# Trial notes on a nanobody against the RelE toxin

The binder in these notes covered a mostly helical face of RelE, the toxin half of a bacterial toxin–antitoxin pair. The face was largely greasy, built from isoleucines with an alanine and a proline among them. Polar and charged side chains, including an aspartate and an arginine, broke up its edges. Every structure and every verdict on binding below was computed; none was measured at the bench.

The target was Addiction module toxin RelE, and the chain shown may be one domain of it.

Target sequence: MVTEWSIETYETSGGSKPVDEFIQKQQPKTIAKIIHHNILLRQYGNRLGMPHAKNLGSGLFELRIRGKEEIRIFYCFKQKTVFLLHAFKKQTRKTPQRELEVALKRIEELLT

The binder was a nanobody, a single antibody domain that reaches its target mainly through three loops, CDR1 to CDR3. Residues are numbered sequentially along each chain, not by an antibody scheme.

Starting binder: EVQLVESGGGLVQAGGSLRLSCVASGISDLLYAIAWYRQPPGNERDWVATIFIGITYYADSVKGRFTVSRDNAKNTLYLQMNSLEPEDTATYYCWDFEEEIWGQGTLVTVSS

In silico complex, binder last:
């Protein structure tokens, strides 16, 4: 199967990778679900849609990992690369504004 | 045809070390998301470790003793197993998340 997209995770100026750290803390079954959704994202890129992905506007997208745990990963595109910007467990029905603000700041850093 | 072939298994004394190899062949030249599993005699297949987006994840029972690494030029995944215990006796398999295939397995026997 030919994949069209690379996936990379956001790296802070200090060299840490918050999305990687988030994923490492999850249970093995949850990690497997995250991997599965990232494989879909790698295959489909900007064509991936609901129920797996949601376009949030302004170049920001949300990867939706559903199940016993609800996980969201915000991402954007730059050339042929998908950048995973921010990951969190969704504990309320609405995404807290601070999670969006983290992702928006990071997308601004990558695209400017 | 994509195939995974494990090797490096054998008989080893408790406290010893082994390095297993998983070679991918076929159309895949990237090991994007690959895991090691093991099946103890008469038991179910248990997750051991995963490499995904350059990060490794380990089962608690092997953390600190086993190390996964990858040689992309050889399309090969390694499992370095140190401080082996009799409980590590199993057939070890690699699993490709993207292709959804298993290897044939390699037997590791750890004697007292």
């Amino acid at each position: 199967m030919v994949t069209e997209w690379s996936i990379e995770t956001y790296e802070t100026s200090g060299g840490s990778k918050p999305v990687d750290e988030f994923i490492q803390k999850q249970q093995p079954k949850t990690i497997a679900k995250i991997i599965h959704h990232n494989i879909l994202l790698r295959q489909y890129g900007n064509r991936l849609g609901m129920p797996h992905a949601k376009n949030l506007g302004s170049g920001l997208f949300e990867l939706r990992i559903r199940g016993k745990e609800e996980i969201r990963i915000f991402y954007c595109f730059k050339q042929k690369t998908v950048f995973l910007l921010h990951a969190f467990k969704k504990q309320t029905r609405k995404t807290p504004q601070r999670e969006l603000e983290v992702a928006l700041k990071r997308i601004e850093e990558l695209l400017t | 045809e994509v195939q995974l072939v494990e090797s490096g298994g054998g008989l080893v004394q408790a406290g010893g070390s082994l390095r297993l190899s998983c070679v991918a062949s076929g159309i895949s030249d990237l090991l994007y998301a690959i895991a090691w599993y093991r099946q103890p005699p008469g038991n179910e297949r248990d997750w051991v470790a995963t490499i995904f987006i350059g990060i490794t994840y380990y089962a608690d029972s092997v953390k600190g003793r086993f190390t996964v690494s990858r040689d992309n030029a050889k399309n090969t995944l390694y499992l370095q197993m140190n401080s082996l215990e009799p409980e590590d006796t199993a057939t070890y398999y690699c699993w490709d998340f993207e292709e959804e295939i298993w290897g044939q397995g390699t037997l590791v026997t750890v004697s007292s």

In the starting model, binder Y32 in CDR1 lay against target I39 and R42. From CDR2, F52 covered I35 and N38, I53 touched T9, I55 met D20 and Q24, and Y57 rested on I23, Q24 and I31. The backbone of T56 hydrogen-bonded to Q24. In CDR3, F97 sat on A32 and I35, while E98 touched I39 and formed a salt bridge with R42. Framework residue W47 reached P28. This binder was the first parent, the design each change was made on and judged against.

## Trial 1: T50K

Trial 1 changed T50, in CDR2, to lysine. Grafting T50K onto the parent was predicted to loosen its grip on the target by a large margin, so the parent stayed. T50 had made only slight contact with target I35. With K50, the model settled on no trustworthy placement, so no new contact could be read. A likely reason is that a long, charged side chain suited the greasy surroundings of I35 poorly.

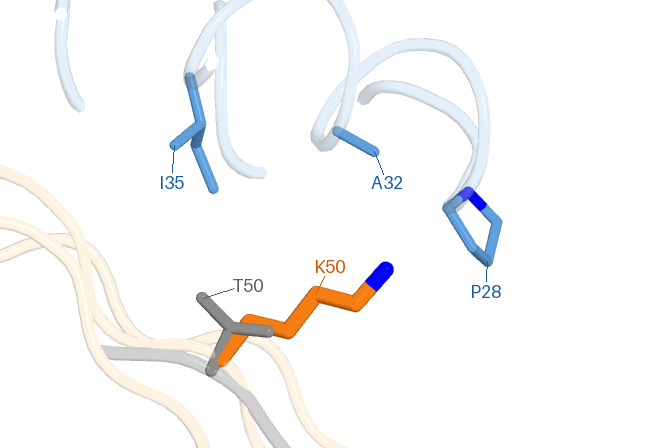
Close-up of T50K, with the old side chain in gray, the new one in orange and target residues P28, A32 and I35 in blue. Here and below, any dashes link polar atoms that lie close in one sampled model; the description keeps to bonds found in a majority of the models.

## Trial 2: F97Y/E100R

Trial 2 made two changes in CDR3, F97Y and E100R. The variant was predicted to bind the target more avidly than the parent, and it became the new parent. F97 had rested on target A32 and I35; Y97 kept I35 but lost A32. Position 100 had no steady target contact before or after. The contacts did not explain the gain, and the trial could not divide it between the changes. Tyrosine did at least keep an aromatic ring over the greasy patch.

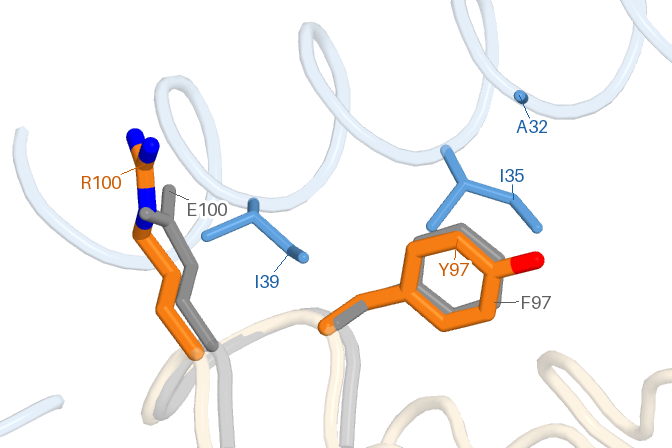
Close-up of F97Y/E100R, with target residues A32, I35 and I39.

## Trial 3: Y32K/F52L

Trial 3 paired Y32K in CDR1 with F52L in CDR2. Variant against parent, the predicted binding advantage went to the parent, and it was large; neither change was kept. In the parent, Y32 touched target I7, I39 and R42, while F52 covered I35 and N38. The variant gave no reliable pose, so its contacts could not be compared. Lysine would have brought positive charge towards R42, a plausible source of trouble, but the share of each change stayed unknown.

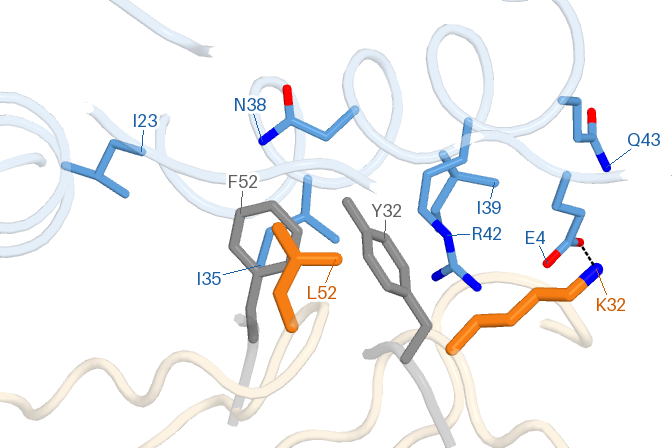
Close-up of Y32K/F52L, with target residues E4, I23, I35, N38, I39, R42 and Q43.

## Trial 4: Y32F/E98A

Trial 4 joined Y32F in CDR1 to E98A in CDR3. Grafting the pair onto the parent was predicted to improve its grip on the target, and both changes were carried forward. F32 kept Y32's contacts with target I7, I39 and R42 and added N38. A98 still touched I39 but gave up the salt bridge that E98 had made with R42. Elsewhere, binder I53 gained I7 and Y97 regained A32. The broader greasy contact may have outweighed the lost charge pair, though the trial did not separate the two changes.

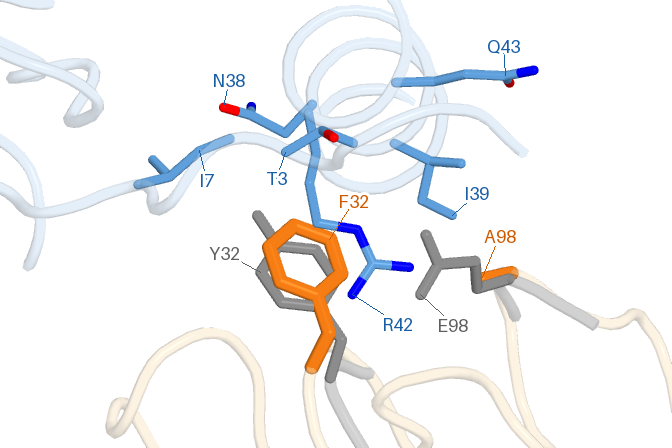
Close-up of Y32F/E98A, with target residues T3, I7, N38, I39, R42 and Q43.

## Trial 5: F32Q

Trial 5 changed F32, in CDR1, to glutamine. The variant was predicted to bind the target far less avidly than the parent, which stayed in place. F32 had packed against target I7, N38, I39 and R42. Q32 held no steady contact, and the whole binder shifted in the model. Glutamine is polar and has no aromatic ring, so it probably could not replace phenylalanine on this largely greasy spot.

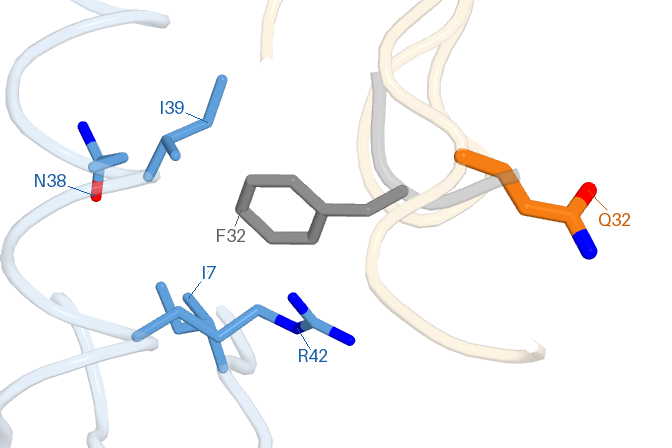
Close-up of F32Q, with target residues I7, N38, I39 and R42.

## Trial 6: F32Q/I53V

Trial 6 combined F32Q with I53V in CDR2. Variant against parent, the predicted advantage lay heavily with the parent, which was retained. Q32 only grazed target R42, and V53 moved from I7 to R42. Some contacts appeared elsewhere: binder A33 met I39, W47 met I31, and the backbone of Y58 hydrogen-bonded to Q24. These evidently did not compensate in the prediction. Loss of the aromatic side chain at 32 is the likelier cause, since F32Q alone had also fared far worse, but any effect of I53V remained unresolved.

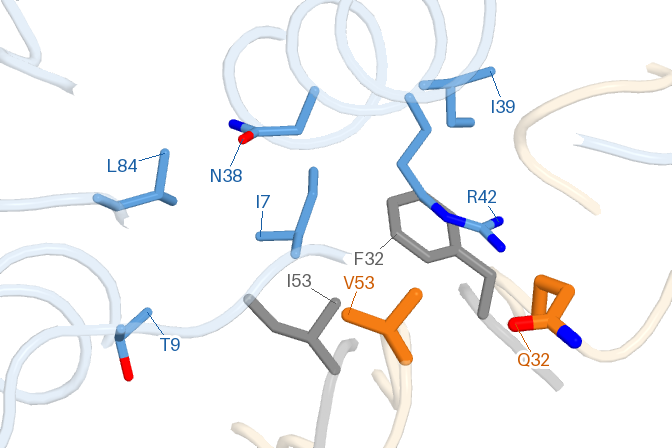
Close-up of F32Q/I53V, with target residues I7, T9, N38, I39, R42 and L84.

## Trial 7: F52T

Trial 7 changed F52, in CDR2, to threonine. Grafting F52T onto the parent was predicted to loosen its grip greatly, and the parent stood. F52 had covered target I35 and N38; T52 kept I35 but lost N38. Threonine is much smaller and partly polar, so it probably buried less of the greasy surface around I35. As the only change in the trial, it tied the predicted loss directly to this position.

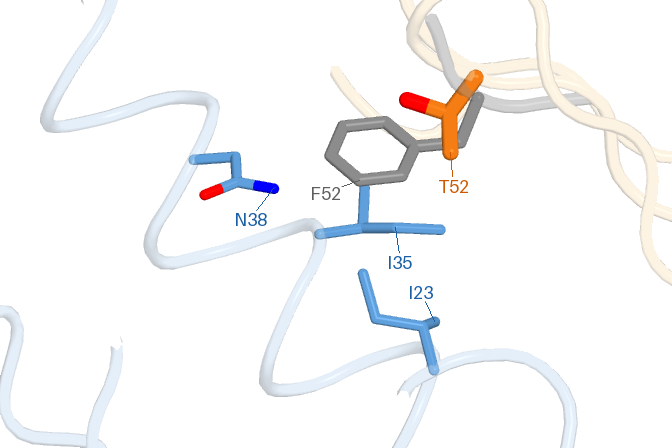
Close-up of F52T, with target residues I23, I35 and N38.

## Trial 8: I55R/Y57W

Trial 8 made two changes in CDR2, I55R and Y57W. The variant was predicted to bind the target less avidly than the parent, so neither was adopted. I55 had packed on target D20 and Q24, whereas R55 made only glancing contact with D20. W57 held I23 and Q24 but lost the I31 contact of Y57. Opposite charges might have been expected to draw R55 to D20, yet the model showed no salt bridge. The two changes could not be judged separately.

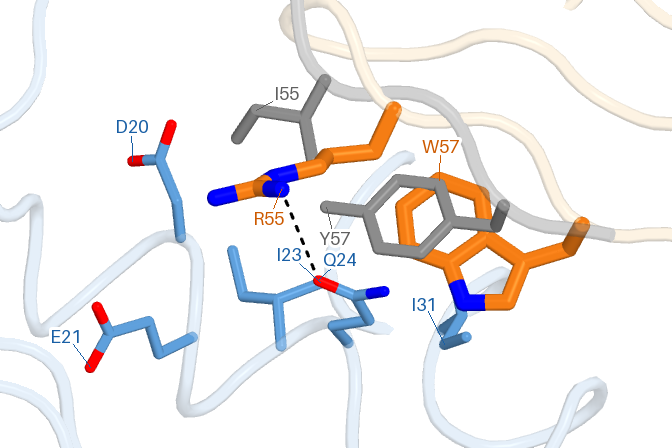
Close-up of I55R/Y57W, with target residues D20, E21, I23, Q24 and I31.

## Trial 9: F32Y

Trial 9 changed F32 back to tyrosine, this time with A98 in place. Variant against parent, the predicted binding advantage was the parent's, and F32 was kept. Y32 still packed on target I39 and R42 but no longer on I7 or N38. The added hydroxyl made the side chain more polar, which may have suited this site less well. The trial isolated the preference for phenylalanine over tyrosine in the A98 background.

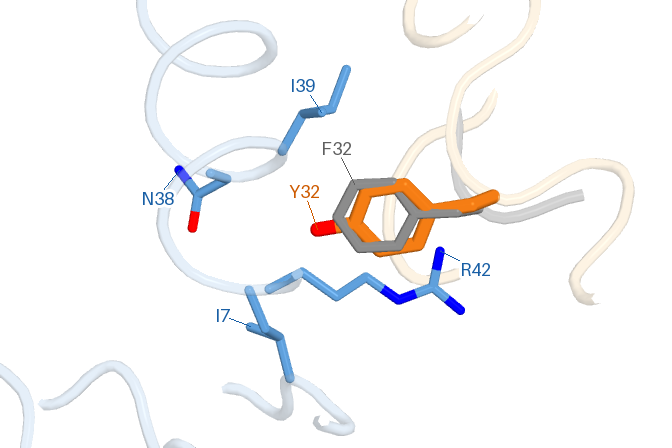
Close-up of F32Y, with target residues I7, N38, I39 and R42.

## Trial 10: Y57I

Trial 10 changed Y57, in CDR2, to isoleucine. Grafting Y57I onto the parent was predicted to improve its grip on the target, and the variant became the new parent. Y57 had packed on target I23, Q24 and I31; I57 kept Q24 and I31 but lost I23. The contacts alone therefore did not explain the gain. A compact, fully greasy side chain may simply have suited the neighborhood of I31 better.

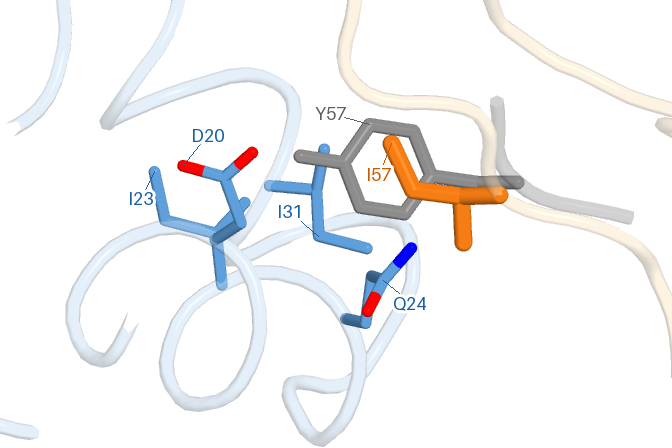
Close-up of Y57I, with target residues D20, I23, Q24 and I31.

## Trial 11: A33Y/I57K

Trial 11 joined A33Y in CDR1 to I57K in CDR2. The variant was predicted to bind the target far less avidly than the parent, which was retained. A33 had touched target I35; Y33 spread over I35, N38, I39 and R42. The side chain of K57 hydrogen-bonded to the backbone of Q24 and Q26 and still packed on I31. Yet F32 lost I7, N38 and I39, perhaps because the much larger Y33 took up its space. New contacts from F52 to I23 and I34, and from I55 to I23, did not rescue the prediction.

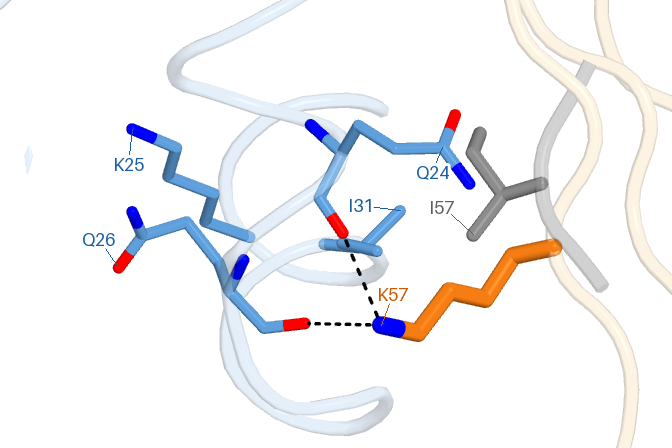
Close-up of I57K from the A33Y/I57K variant, with target residues Q24, K25, Q26 and I31.

## Trial 12: F32L

Trial 12 changed F32, in CDR1, to leucine. Variant against parent, the computed advantage went to the parent, so F32 stayed. L32 kept target N38 and I39 but lost I7 and R42. Further off, binder I55 gained I23, while I57 lost Q24 and Y97 lost A32. Leucine is greasy but not aromatic, which suggests that greasiness alone did not meet the need here.

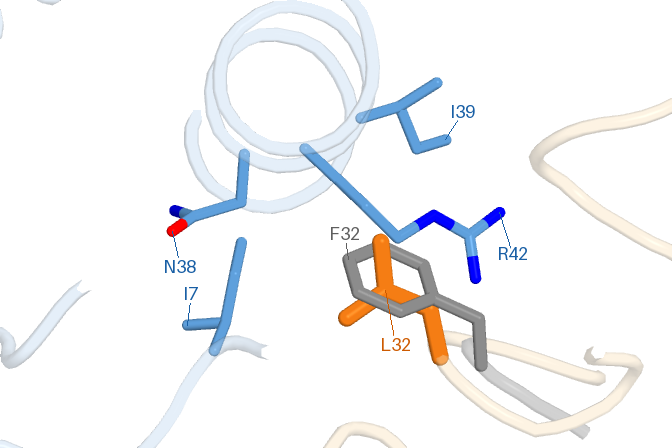
Close-up of F32L, with target residues I7, N38, I39 and R42.

## Trial 13: L31D

Trial 13 changed L31, in CDR1, to aspartate. Grafting L31D onto the parent was predicted to leave its grip on the target essentially unchanged, and the parent was kept. Neither L31 nor D31 held a steady target contact, which fits the near tie. Small differences appeared elsewhere: binder F52 gained I34, I57 lost Q24 and Y97 lost A32.

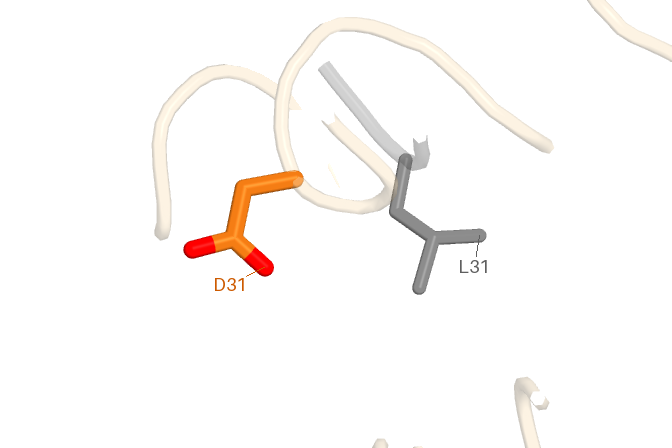
Close-up of L31D, with the old binder laid onto the new pose and no target residue close enough to be drawn.

## Trial 14: F32V/I57S

Trial 14 combined F32V in CDR1 with I57S in CDR2. The variant was predicted to bind the target less avidly than the parent, and neither change was carried forward. V32 kept R42 but lost target I7, N38 and I39. S57 only brushed P28 and I31, and the Q24 contact of I57 was gone. Both new side chains were smaller and probably covered less surface, though their separate effects could not be told apart.

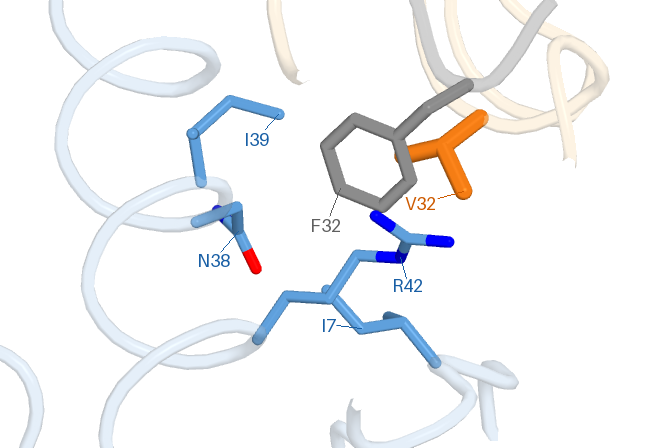
Close-up of F32V from the F32V/I57S variant, with target residues I7, N38, I39 and R42.

## Trial 15: L31D/I55M

Trial 15 added I55M in CDR2 to L31D. Variant against parent, the prediction was close to a tie, and the parent remained. M55 kept target D20 and exchanged Q24 for I23. F52 gained I23 and I34, and I53 gained E8. Against that, D29 lost its salt bridge with R42, F32 lost I7 and I57 lost Q24. Methionine is also greasy and similar in size to isoleucine, which may be why the exchange was tolerated.

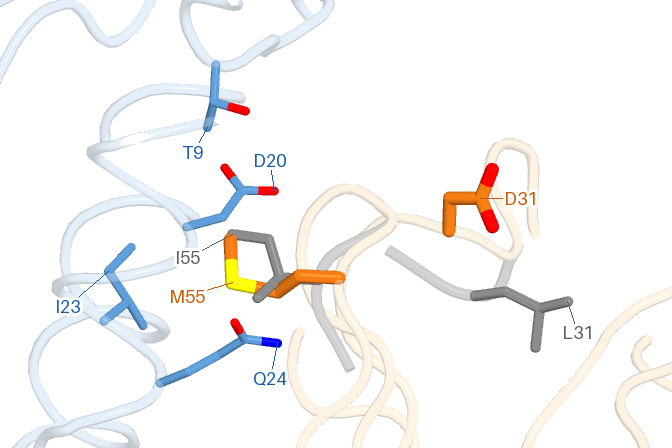
Close-up of L31D/I55M, with target residues T9, D20, I23 and Q24.

## Trial 16: T50Q/A98R

Trial 16 paired T50Q in CDR2 with A98R in CDR3. Grafting the pair onto the parent was predicted to loosen its grip greatly, so both were dropped. Q50 only skimmed target I31 and I35. R98 formed a salt bridge with E4 and kept I39, but it also placed positive charge close to R42, a probable penalty. W47 lost P28, I57 lost Q24 and Y97 lost A32, while I55 gained I23. The blame could not be divided.

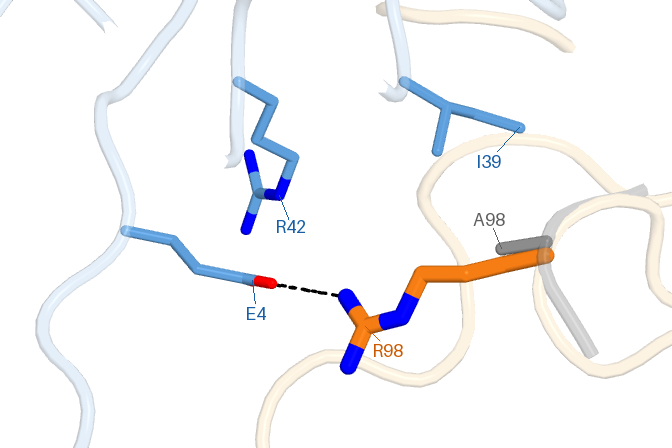
Close-up of A98R from the T50Q/A98R variant, with target residues E4, I39 and R42.

## Trial 17: F32N

Trial 17 changed F32, in CDR1, to asparagine. The variant was predicted to bind the target far less avidly than the parent, and F32 was retained. N32 made a hydrogen bond to target R42 but lost the packing on I7, N38 and I39. One polar contact probably could not repay the greasy surface given up by this smaller side chain.

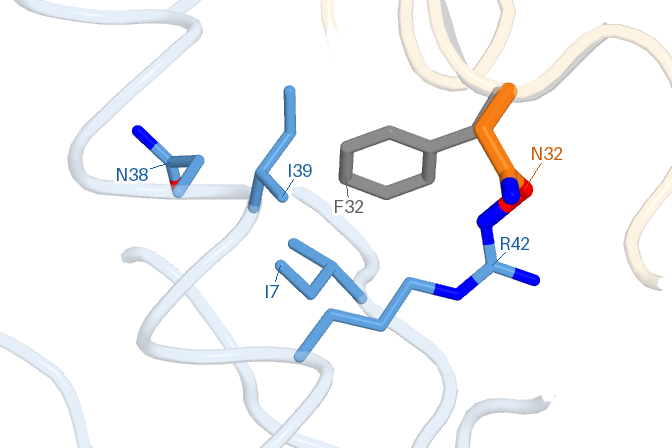
Close-up of F32N, with target residues I7, N38, I39 and R42.

## Trial 18: Y97R

Trial 18 changed Y97, in CDR3, to arginine. Variant against parent, the predicted advantage was strongly the parent's, and Y97 stayed. Y97 had packed on target A32 and I35; R97 touched I39 instead. W47 also lost P28 and I57 lost Q24, while I55 gained I23. A charged side chain was probably a poor substitute for an aromatic one on this greasy patch.

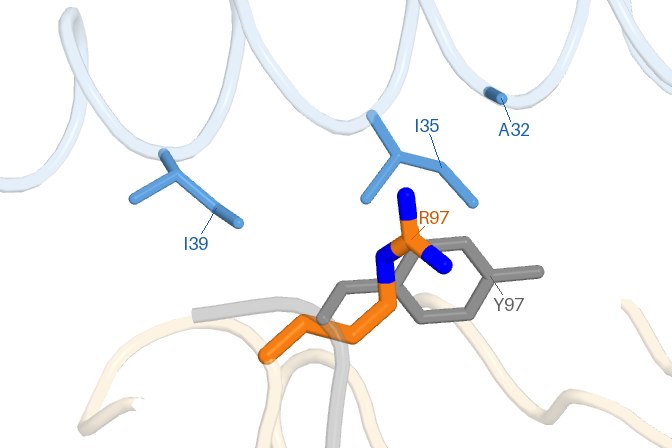
Close-up of Y97R, with target residues A32, I35 and I39.

## Trial 19: F52Y/I53L

Trial 19 made two neighboring changes in CDR2, F52Y and I53L. Grafting them onto the parent was predicted to loosen its grip greatly, and the parent was kept. Y52 retained target I35 and N38 and added a hydrogen bond to N38. L53, however, made only faint contact with I7 and T9. I57 lost Q24 and Y97 lost A32, while I55 gained I23. The contacts did not fully explain so large a drop, nor show which change mattered more.

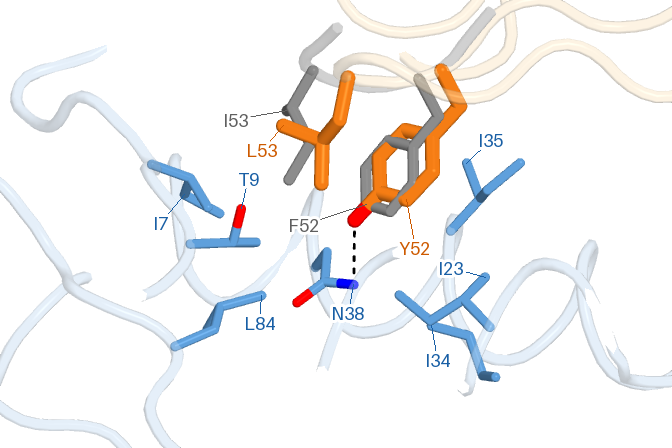
Close-up of F52Y/I53L, with target residues I7, T9, I23, I34, I35, N38 and L84.

## The best design

The best design overall was the parent set in trial 10. It carried Y32F, Y57I, F97Y, E98A and E100R, and was predicted to bind far more avidly than the starting binder.

Final binder: EVQLVESGGGLVQAGGSLRLSCVASGISDLLFAIAWYRQPPGNERDWVATIFIGITIYADSVKGRFTVSRDNAKNTLYLQMNSLEPEDTATYYCWDYAERIWGQGTLVTVSS

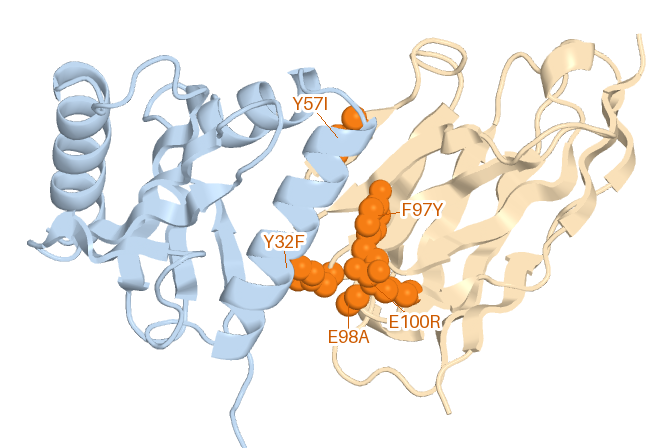
The whole final complex, with the target in pale blue, the binder in pale orange and the side chains that differ from the start as orange spheres.

## What this target wants from a binder

The predictions favored a greasy, partly aromatic binder surface laid over the target's helices. Position 32 gave the clearest lesson: phenylalanine, set against I7, N38, I39 and R42, was preferred. Tyrosine and leucine each fared worse alone, and glutamine and asparagine far worse. Valine and lysine also lost, but only alongside other changes.

At position 52, phenylalanine over I35 and N38 was favored. Threonine alone was far worse; leucine and tyrosine were tried only in losing pairs. At 97, an aromatic residue suited A32 and I35, and arginine was strongly disfavored. Tyrosine entered in a winning pair, so its edge over phenylalanine was not isolated.

At 57, isoleucine beside Q24 and I31 was favored over tyrosine, while tryptophan, lysine and serine appeared only in losing pairs. At 55, a greasy residue near D20 was the safer choice: methionine came out about even alongside L31D, and arginine lost alongside Y57W. At 53, isoleucine remained in the best design, but its replacements were never tested alone.

Near R42, the predictions advised against adding positive charge, although lysine at 32 and arginine at 98 were each tested with a partner. A salt bridge from position 98 was not essential: alanine there was part of a winning pair, and D29 paired with R42 in the final model. At position 50, lysine was best avoided, and glutamine did not help in its pair. Position 31 had little predicted influence, leaving it free for changes made for other reasons.